# Fitting a nanobody to a strand-and-loop site on a PKD domain protein

The site on this PKD domain-containing protein from Gammaproteobacteria mixes aromatic and aliphatic side chains with charged residues and exposed backbone. A binder has to cover the nonpolar surface without depriving the neighbouring polar groups of hydrogen-bond partners. All structures and binding outcomes here are model predictions, and none has been measured experimentally.

Target sequence: MAVASVDLGNAVGADQKVTTPATTFATTDTIYAAVATTGSAANAVLNAKWTFGDGQTVNESSQTIAPNGDAVTSFHISKPDGWPKGSYKVEISLDGKVVASKDFTVQ

Starting nanobody: QVQLVESGGGLVQAGGSLRLSCAASGISSEGYDMAWYRQDPGKQRALVARITHNGRAIYDDSVKGRFTISRDNAKNTVHLQMNSLKPEDTAVYYCNAETVFLPKDYWGQGTQVTVSS

The predicted pose of the binder on its target:
């Protein structure tokens, strides 16, 4: 079982895929990371760690998955009082090992 | 290292004005809420004014209409304009920076404000 891709967007559909891939977001957006996986596992742990420009942790969460074939798992973050503008990163880990990262900005 | 340095305190007569300044280093101020607190001898620090990362100002009732908080993110500074000062405003004033993502904050060393009658 492996992570095939990570896409970012401000909305996901019923299939958990982002509706419009993007790397720039508004201060009021909910920001999703859609993690596509291939293969099967009885117990795998995906982790998303979100950071702001100078390395401050924004959010970190984990999901335990048991995929049987291709699957999409989404993570999201929100800030009701608005995101600080600047540069961000999300790192995706599989079973404790970083396997992907994506940079994005809020403007 | 995060450092907050206050200036602009001093002795002023009642009815006068002071402008406190706080210079921040080691942070990008856009990721922080900034505030001024005061401390009276033997008491805990109390909020005077806060300005959020999105620019919203919040004041203690005792200073509304007299004090104005402002921030300049390009210079990493925050200011407290203190007008119509009263002897009751005498205290040590501290600059505070609180991260907007997780609870953690930083404090300056304080600046004395003394208002004489």
């Amino acid at each position: 079982m492996a992570v095939a891709s990570v896409d970012l967007g401000n909305a996901v559909g019923a299939d958990q895929k982002v509706t419009t891939p993007a790397t720039t977001f508004a201060t009021t957006d909910t920001i999703y990371a859609a993690v596509a996986t291939t293969g099967s596992a009885a117990n795998a742990v995906l982790n998303a760690k979100w950071t702001f420009g100078d390395g401050q942790t924004v959010n970190e969460s984990s999901q335990t998955i048991a995929p049987n074939g291709d699957a999409v798992t989404s993570f999201h973050i929100s800030k009701p009082d608005g995101w600080p503008k600047g540069s961000y990163k999300v790192e995706i880990s599989l079973d404790g090992k970083v396997v992907a990262s994506k940079d994005f900005t809020v403007q | 290292q995060v450092q907050l340095v206050e200036s602009g305190g001093g002795l002023v007569q009642a009815g006068g004005s002071l402008r406190l300044s706080c210079a921040a280093s080691g942070i990008s101020s856009e990721g922080y809420d900034m505030a001024w607190y005061r401390q009276d001898p033997g008491k805990q620090r109390a909020l005077v004014a806060r300005i959020t990362h999105n620019g919203r100002a919040i004041y203690d009732d005792s200073v509304k209409g007299r004090f104005t908080i402002s921030r300049d993110n390009a210079k990493n500074t925050v200011h407290l304009q203190m007008n119509s000062l009263k002897p009751e405003d005498t205290a040590v004033y501290y600059c505070n920076a609180e991260t907007v993502f997780l609870p953690k904050d930083y404090w300056g060393q304080g600046t004395q404000v003394t208002v004489s009658s």

Numbering runs sequentially along each chain and follows no antibody scheme. The target's strands contribute Phe52, Gln56, Thr57, Val58 and Tyr88, while its loops supply Lys79, Trp83, Pro84 and Lys85, among others.

In the starting nanobody's CDR3, Phe101 lies among the target's nonpolar residues, Val100 meets target Lys79 and Pro84, and Leu102 rests on target Thr57. Binder Thr99 and CDR1's Tyr32 lean on target Gln56. From CDR2, His53 and Asn54 hydrogen-bond to the backbone of target Gly82 and Asp81, respectively.

Every substitution is in the nanobody. Each variant is compared with the parent sequence, meaning the best design up to that point.

## 1. His53 to Gln

Changing His53 to Gln in CDR2 lowers predicted affinity. The histidine hydrogen-bonds to the backbone of target Gly82 and rests against Pro84, whereas the variant cannot be placed reliably. Glutamine can also donate a hydrogen bond, but its flexible chain may not reproduce this particular geometry.

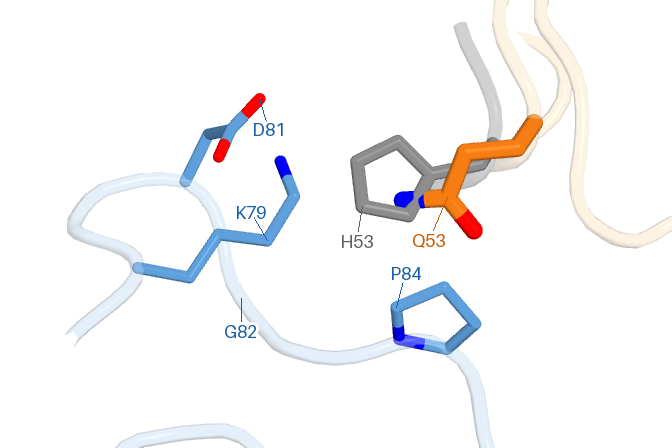
His53 to Gln, with the old side chain in gray, the new one in orange, and target Lys79, Asp81, Gly82 and Pro84 in blue. Throughout, dashed lines are the polar contacts of just the one model drawn; a bond that most other predictions lack is treated as absent in the text.

## 2. Gly31 to Glu and Phe101 to Ser

With Gly31 to Glu and Phe101 to Ser, the nanobody ranks worse, and its binding mode becomes uncertain. Gly31 only grazes the target, but Phe101 nestles among target Phe52, Gln56, Val58, Trp83, Pro84 and Tyr88. A small, polar serine would leave much of that surface uncovered, although the added charge could also contribute.

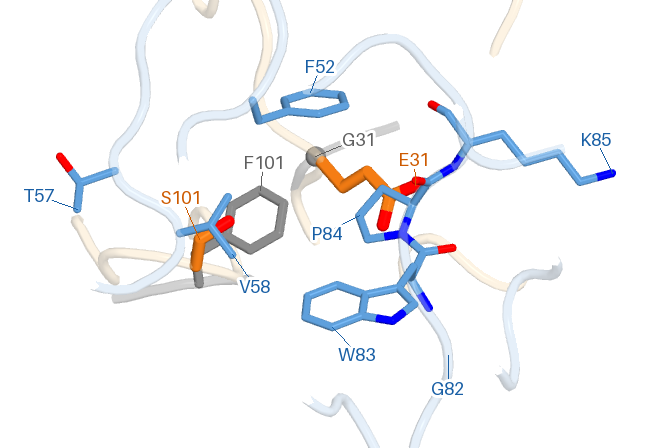
Gly31 to Glu and Phe101 to Ser, laid onto the parent's pose near target Phe52, Val58, Trp83 and Pro84.

## 3. Glu30 to Met and Val100 to Tyr

Predicted affinity falls when Glu30 to Met is combined with Val100 to Tyr. Glu30 skims target Pro84 and Lys85. Val100 lies against target Lys79 and Pro84, and its backbone hydrogen-bonds to that lysine. Tyrosine's bulk might disturb this arrangement, but with two changes and no dependable model of the complex, the cause stays open.

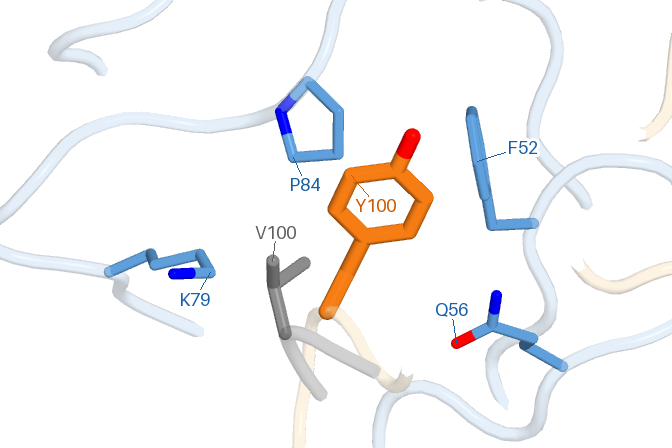
Val100 to Tyr beside target Phe52, Gln56, Lys79 and Pro84.

## 4. Glu30 to Gln and Phe101 to Leu

Glu30 to Gln with Phe101 to Leu is predicted to destabilize the complex. No convincing placement emerges. The first substitution removes a negative charge near target Lys85, and the second replaces a flat ring with a smaller, branched group beside target Phe52, Trp83 and Tyr88. Either could be responsible.

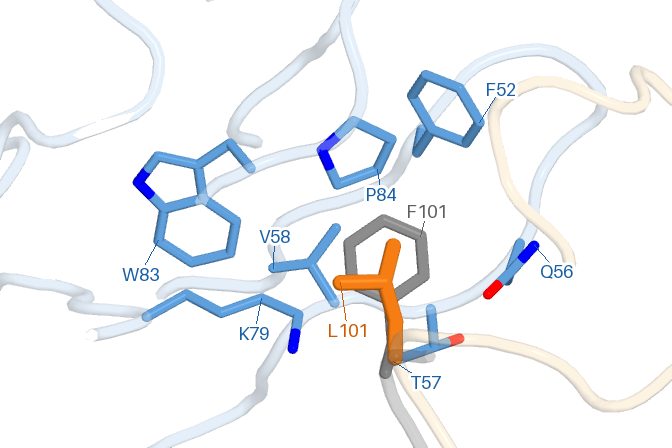
Phe101 to Leu, shown with target Phe52, Val58, Trp83 and Pro84.

## 5. Phe101 to Leu

Phe101 to Leu on its own ranks worse. The pose is again unreliable, so this substitution can do harm without any change at binder position 30. Since leucine is also hydrophobic, the target's aromatic cluster apparently favors something more specific, probably the size and flat shape of the phenyl ring.

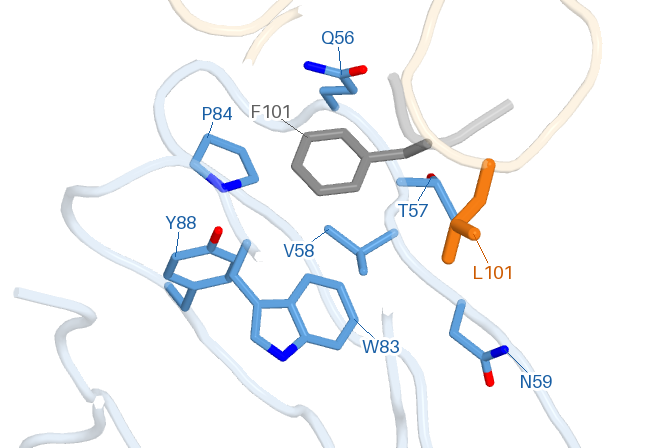
Phe101 to Leu near target Gln56, Val58, Trp83, Pro84 and Tyr88.

## 6. Gly31 to Ala

For Gly31 to Ala in CDR1, predicted affinity is higher. Glycine merely brushes target Phe52, Gln56 and Pro84, while alanine sits firmly against Phe52. Its methyl group plausibly fills a small nonpolar gap in this pose. Ala31 enters the parent sequence.

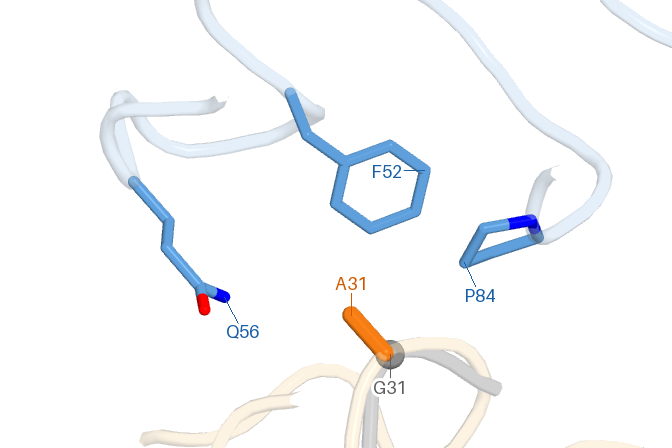
Gly31 to Ala next to target Phe52, Gln56 and Pro84.

## 7. Glu30 to Gln and Ala31 to Arg

Pairing Glu30 to Gln with Ala31 to Arg makes predicted affinity fall sharply. The model no longer settles on a binding mode. A long, charged arginine may not fit where alanine meets target Phe52. The pair also makes CDR1 more positive near target Lys85, and these effects cannot be separated.

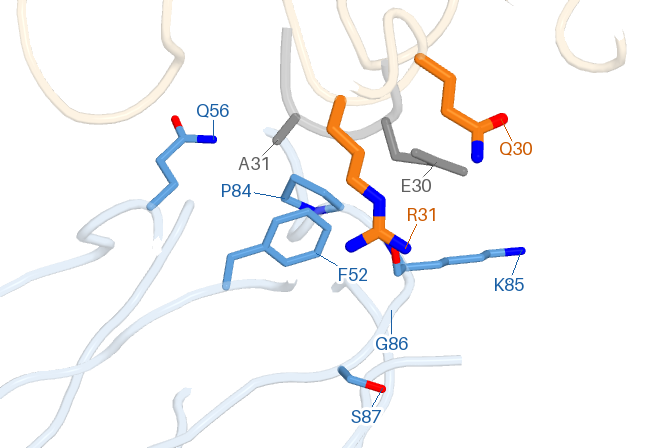
Glu30 to Gln and Ala31 to Arg, superposed on the parent's pose with target Phe52, Gln56, Pro84 and Lys85.

## 8. Phe101 to Gln

The single substitution Phe101 to Gln ranks far worse. The variant has no trustworthy pose to replace the ring's fit among target Phe52, Val58, Trp83, Pro84 and Tyr88. An amide probably gains little from these nonpolar surfaces while paying to shed its water.

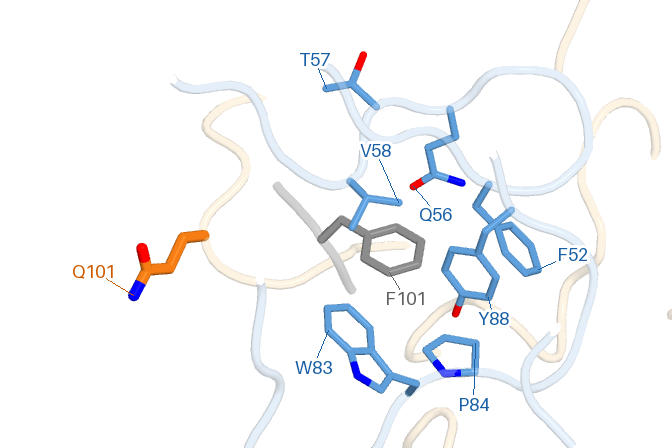
Phe101 to Gln, laid onto the parent's pose among target Phe52, Val58, Trp83, Pro84 and Tyr88.

## 9. His53 to Phe and Thr99 to Asn

Together, His53 to Phe and Thr99 to Asn are predicted to stabilize the complex. Phe53 gives up histidine's hydrogen bond but spreads along the target loop from Asp81 to Pro84. Asn99 turns threonine's simple contact with target Gln56 into a hydrogen bond, as suits two amides. Either may supply the gain, and both are carried forward.

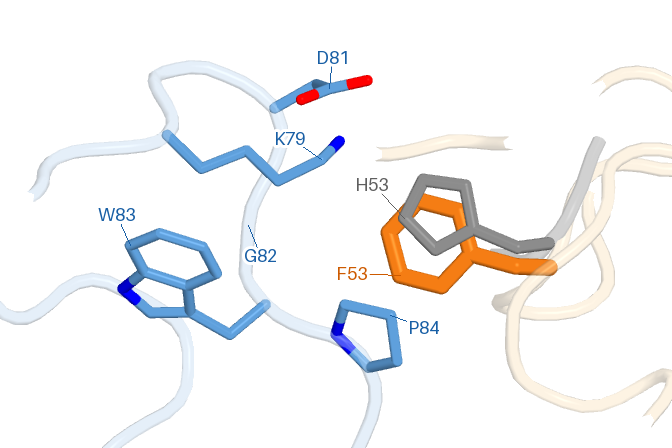
His53 to Phe beside target Asp81, Gly82, Trp83 and Pro84.

## 10. Phe101 to Leu and Leu102 to Val

Predicted affinity is lower with Phe101 to Leu and Leu102 to Val. Leu101 keeps much of the nonpolar patch and reaches target Lys79, but loses Gln56 and Tyr88. Val102 only skirts target Gln56 and Thr57. Elsewhere, binder Ala31 gains target Pro84 while binder Phe53 loses Trp83. The thinner CDR3 coverage agrees with leucine's earlier result, though valine may share the cost.

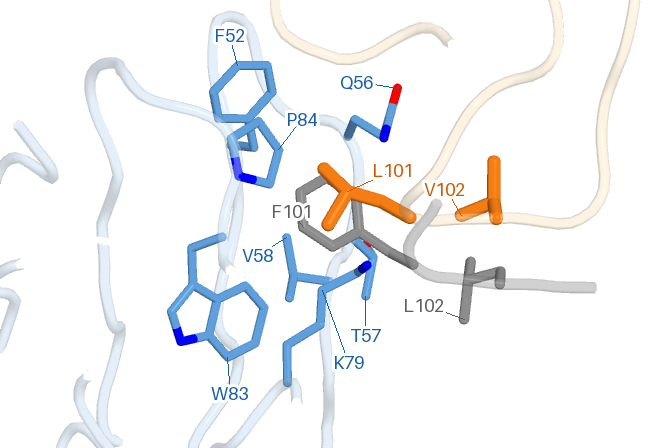
Phe101 to Leu and Leu102 to Val with target Phe52, Gln56, Thr57, Val58 and Trp83.

## 11. Phe53 to Asn and Asn99 to Trp

Phe53 to Asn plus Asn99 to Trp gives much lower predicted affinity. Asn53 retains just a faint touch on target Pro84. Trp99 reaches target Phe52 and Gln56 and hydrogen-bonds to the Thr57 backbone, but the bond to Gln56 disappears. Binder Phe101 trades target Gln56 for Lys79. The new contacts apparently fail to offset the lost loop coverage, the altered CDR3 fit, or both.

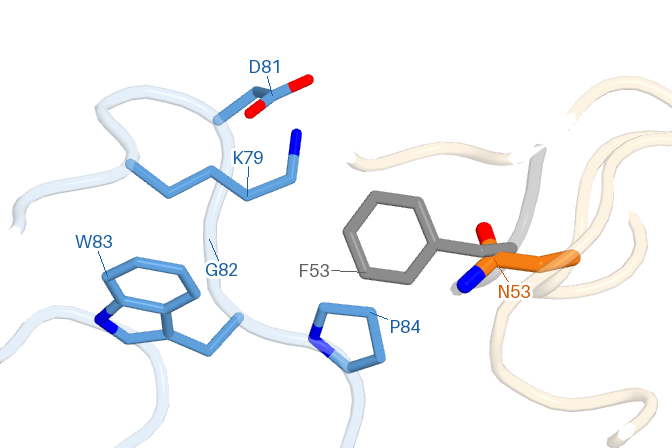
Phe53 to Asn near target Lys79, Asp81, Gly82, Trp83 and Pro84.

## 12. Asn54 to Leu and Leu102 to Glu

Asn54 to Leu with Leu102 to Glu leaves predicted affinity about the same. Asn54 by now only brushes target Asp81, and leucine extends that light contact to Thr27, Gly82 and Trp83. Glu102 leaves target Thr57 and grazes Gln56, while binder Ala31 and Phe101 gain target Pro84 and Lys79, respectively. Both substituted positions may be tolerant here, or their effects may cancel. The parent sequence stays.

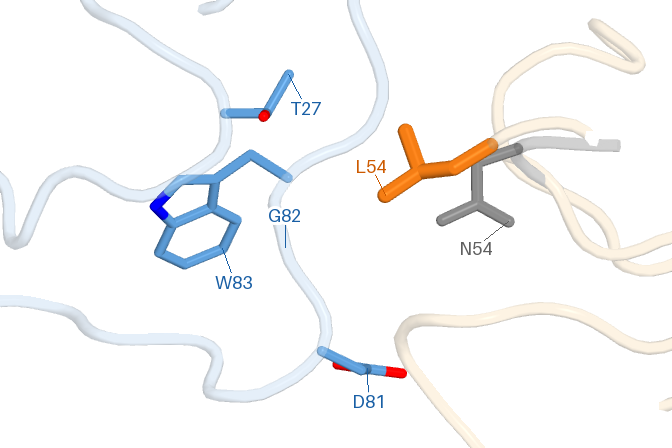
Asn54 to Leu beside target Thr27, Asp81, Gly82 and Trp83.

## 13. Leu102 to Ile

Predicted affinity rises with Leu102 to Ile in CDR3. Leucine rests on target Thr57, whereas isoleucine makes only light contact along Gln56, Thr57 and Val58. These contacts do not explain the gain, though an effect on CDR3 conformation is possible. Ile102 is kept.

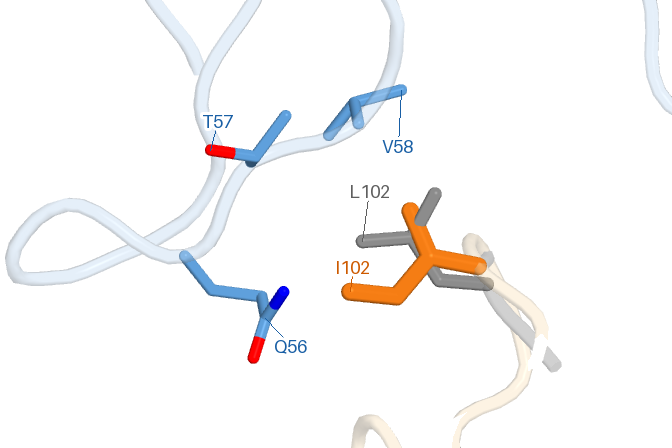
Leu102 to Ile alongside target Gln56, Thr57 and Val58.

## 14. Ser28 to Ile

Ser28 to Ile in CDR1 ranks worse. Neither side chain has a lasting contact with the target, yet binder Phe53 loses its contact with target Asp81. The effect is presumably indirect, perhaps through loop shape, and the new hydrophobic group has no target surface to cover in return.

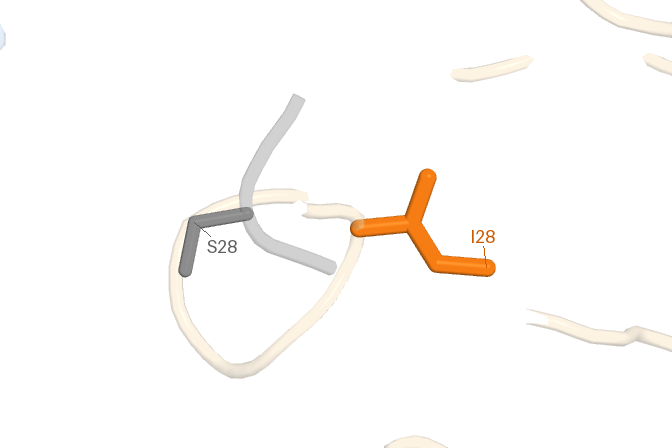
Ser28 to Ile, with no target residue close enough to be drawn.

## 15. Asn54 to Met and Asn99 to Phe

The combination of Asn54 to Met and Asn99 to Phe is predicted to destabilize the complex. Met54 grazes target Asp81 much as asparagine does. Phe99 lies against target Gln56 but cannot keep the side-chain hydrogen bond. Binder Ala31 gains target Pro84, while Phe101 loses Gln56, as it does in the Trp99 variant. This suggests that a ring at position 99 crowds CDR3, although neither ring is tested alone.

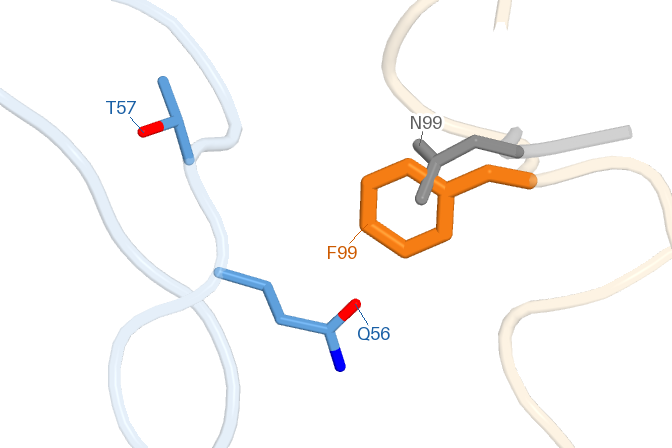
Asn99 to Phe next to target Gln56 and Thr57.

## 16. Asp33 to Asn

With Asp33 to Asn in CDR1, predicted affinity is essentially unchanged. Neither residue engages the target consistently, so removing this charge while keeping the shape seems to matter little. The parent sequence retains Asp33.

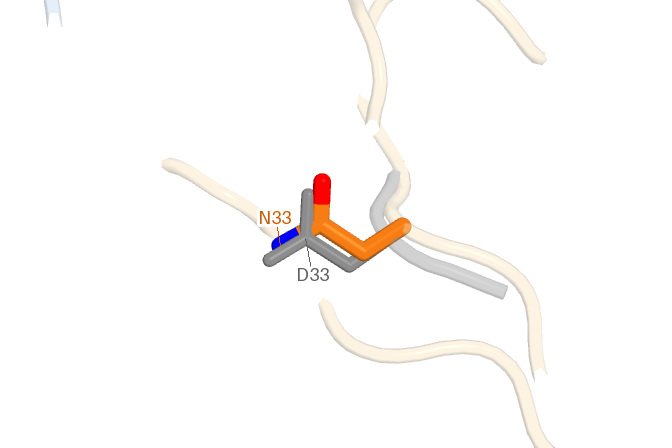
Asp33 to Asn, with no target residue near enough to appear.

## 17. Phe53 to Ile and Asn54 to Gly

Substituting Phe53 to Ile and Asn54 to Gly ranks far worse. Ile53 holds target Pro84 but gives up Asp81, Gly82 and Trp83, and Gly54 loses even asparagine's slight contact with Asp81. CDR2 thus covers less of the target and gains nothing in exchange. Glycine may also loosen the loop, so the loss cannot be assigned to isoleucine alone.

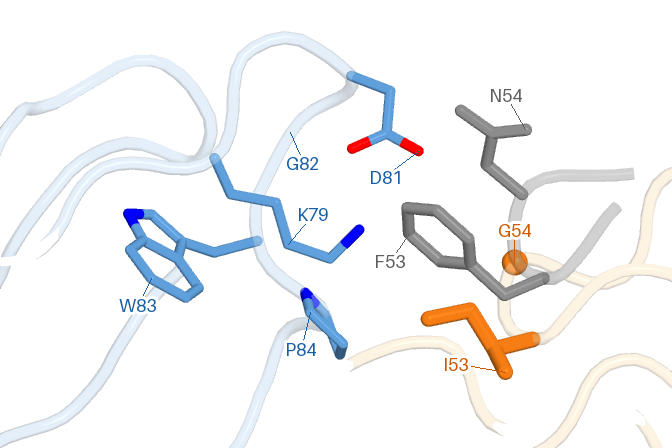
Phe53 to Ile and Asn54 to Gly near target Asp81, Gly82, Trp83 and Pro84.

## 18. Ala31 to Asp and Phe101 to Tyr

Predicted affinity drops steeply for Ala31 to Asp with Phe101 to Tyr. The nanobody can no longer be positioned with confidence. Aspartate would put a charge where alanine meets target Phe52, and tyrosine would push a hydroxyl toward the target's nonpolar cluster. Both are plausible liabilities, but neither is isolated.

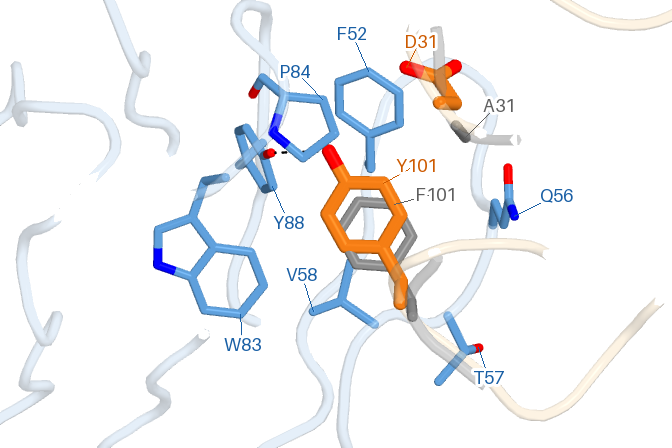
Ala31 to Asp and Phe101 to Tyr with target Phe52, Val58, Trp83, Pro84 and Tyr88.

## 19. Ala31 to Gly and Phe53 to Thr

Ala31 to Gly with Phe53 to Thr raises predicted affinity. The pose shifts, and Gly31 exchanges alanine's contact with target Phe52 for a backbone hydrogen bond to Gln56. Of phenylalanine's partners, Thr53 keeps only target Pro84. Binder Tyr32 gains contact with target Gln56, and binder Asn54 now lies against target Lys85 and hydrogen-bonds to its backbone.

The smaller side chains may let the nanobody settle differently, which would explain why glycine is acceptable here although alanine ranks better in the earlier pose. Neither substitution can be credited alone, and both are kept.

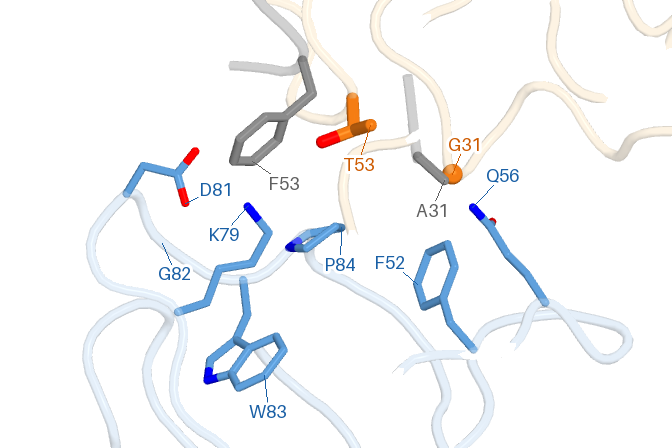
Ala31 to Gly and Phe53 to Thr among target Phe52, Gln56, Gly82, Trp83 and Pro84.

## The resulting design

Variant 19 is the best overall. It ranks far better than the starting nanobody, and its interface is predicted with confidence. The net substitutions are His53 to Thr, Thr99 to Asn and Leu102 to Ile.

Final sequence: QVQLVESGGGLVQAGGSLRLSCAASGISSEGYDMAWYRQDPGKQRALVARITTNGRAIYDDSVKGRFTISRDNAKNTVHLQMNSLKPEDTAVYYCNAENVFIPKDYWGQGTQVTVSS

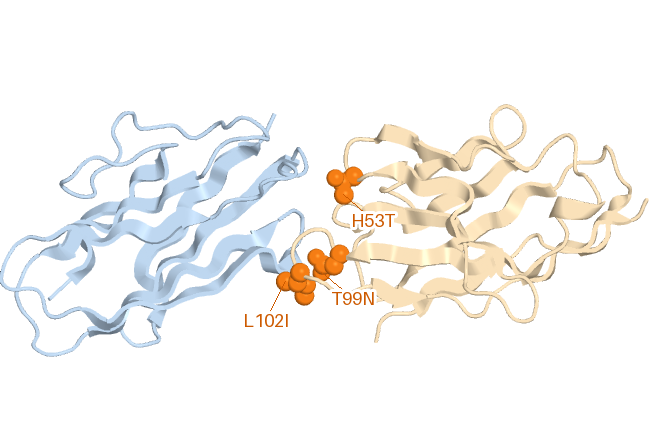
The whole final complex, with the target in pale blue, the binder in pale orange, and side chains that differ from the start as orange spheres.

## What the predictions favor at this site

The clearest preference is for phenylalanine at binder position 101, which ends up among target Phe52, Gln56, Val58, Lys79, Trp83, Pro84 and Tyr88. Leucine and glutamine each lower predicted affinity on their own, and the variants containing serine or tyrosine also rank worse.

Around that ring, the predictions favor compact residues and hydrogen bonds. Target Gln56 bonds to binder Asn99 and the Gly31 backbone, with Tyr32 alongside. Binder Val100 covers target Lys79 and Pro84 while bonding to the lysine through its backbone, and binder Glu30 rests on target Phe52. Isoleucine is preferred to leucine at binder position 102, for reasons the contacts leave unclear.

Binder positions 31, 53 and 54 are best considered together. Ala31 and Phe53 belong to one favorable arrangement, while Gly31 and Thr53 belong to a better-ranked one in which Asn54 reaches target Lys85. In both, position 53 stays against target Pro84.

The predictions discourage replacing Phe101 or putting isoleucine at binder position 28. Charges at binder position 31 and aromatic rings at 99 or 100 also look unfavorable, although that evidence comes only from paired substitutions.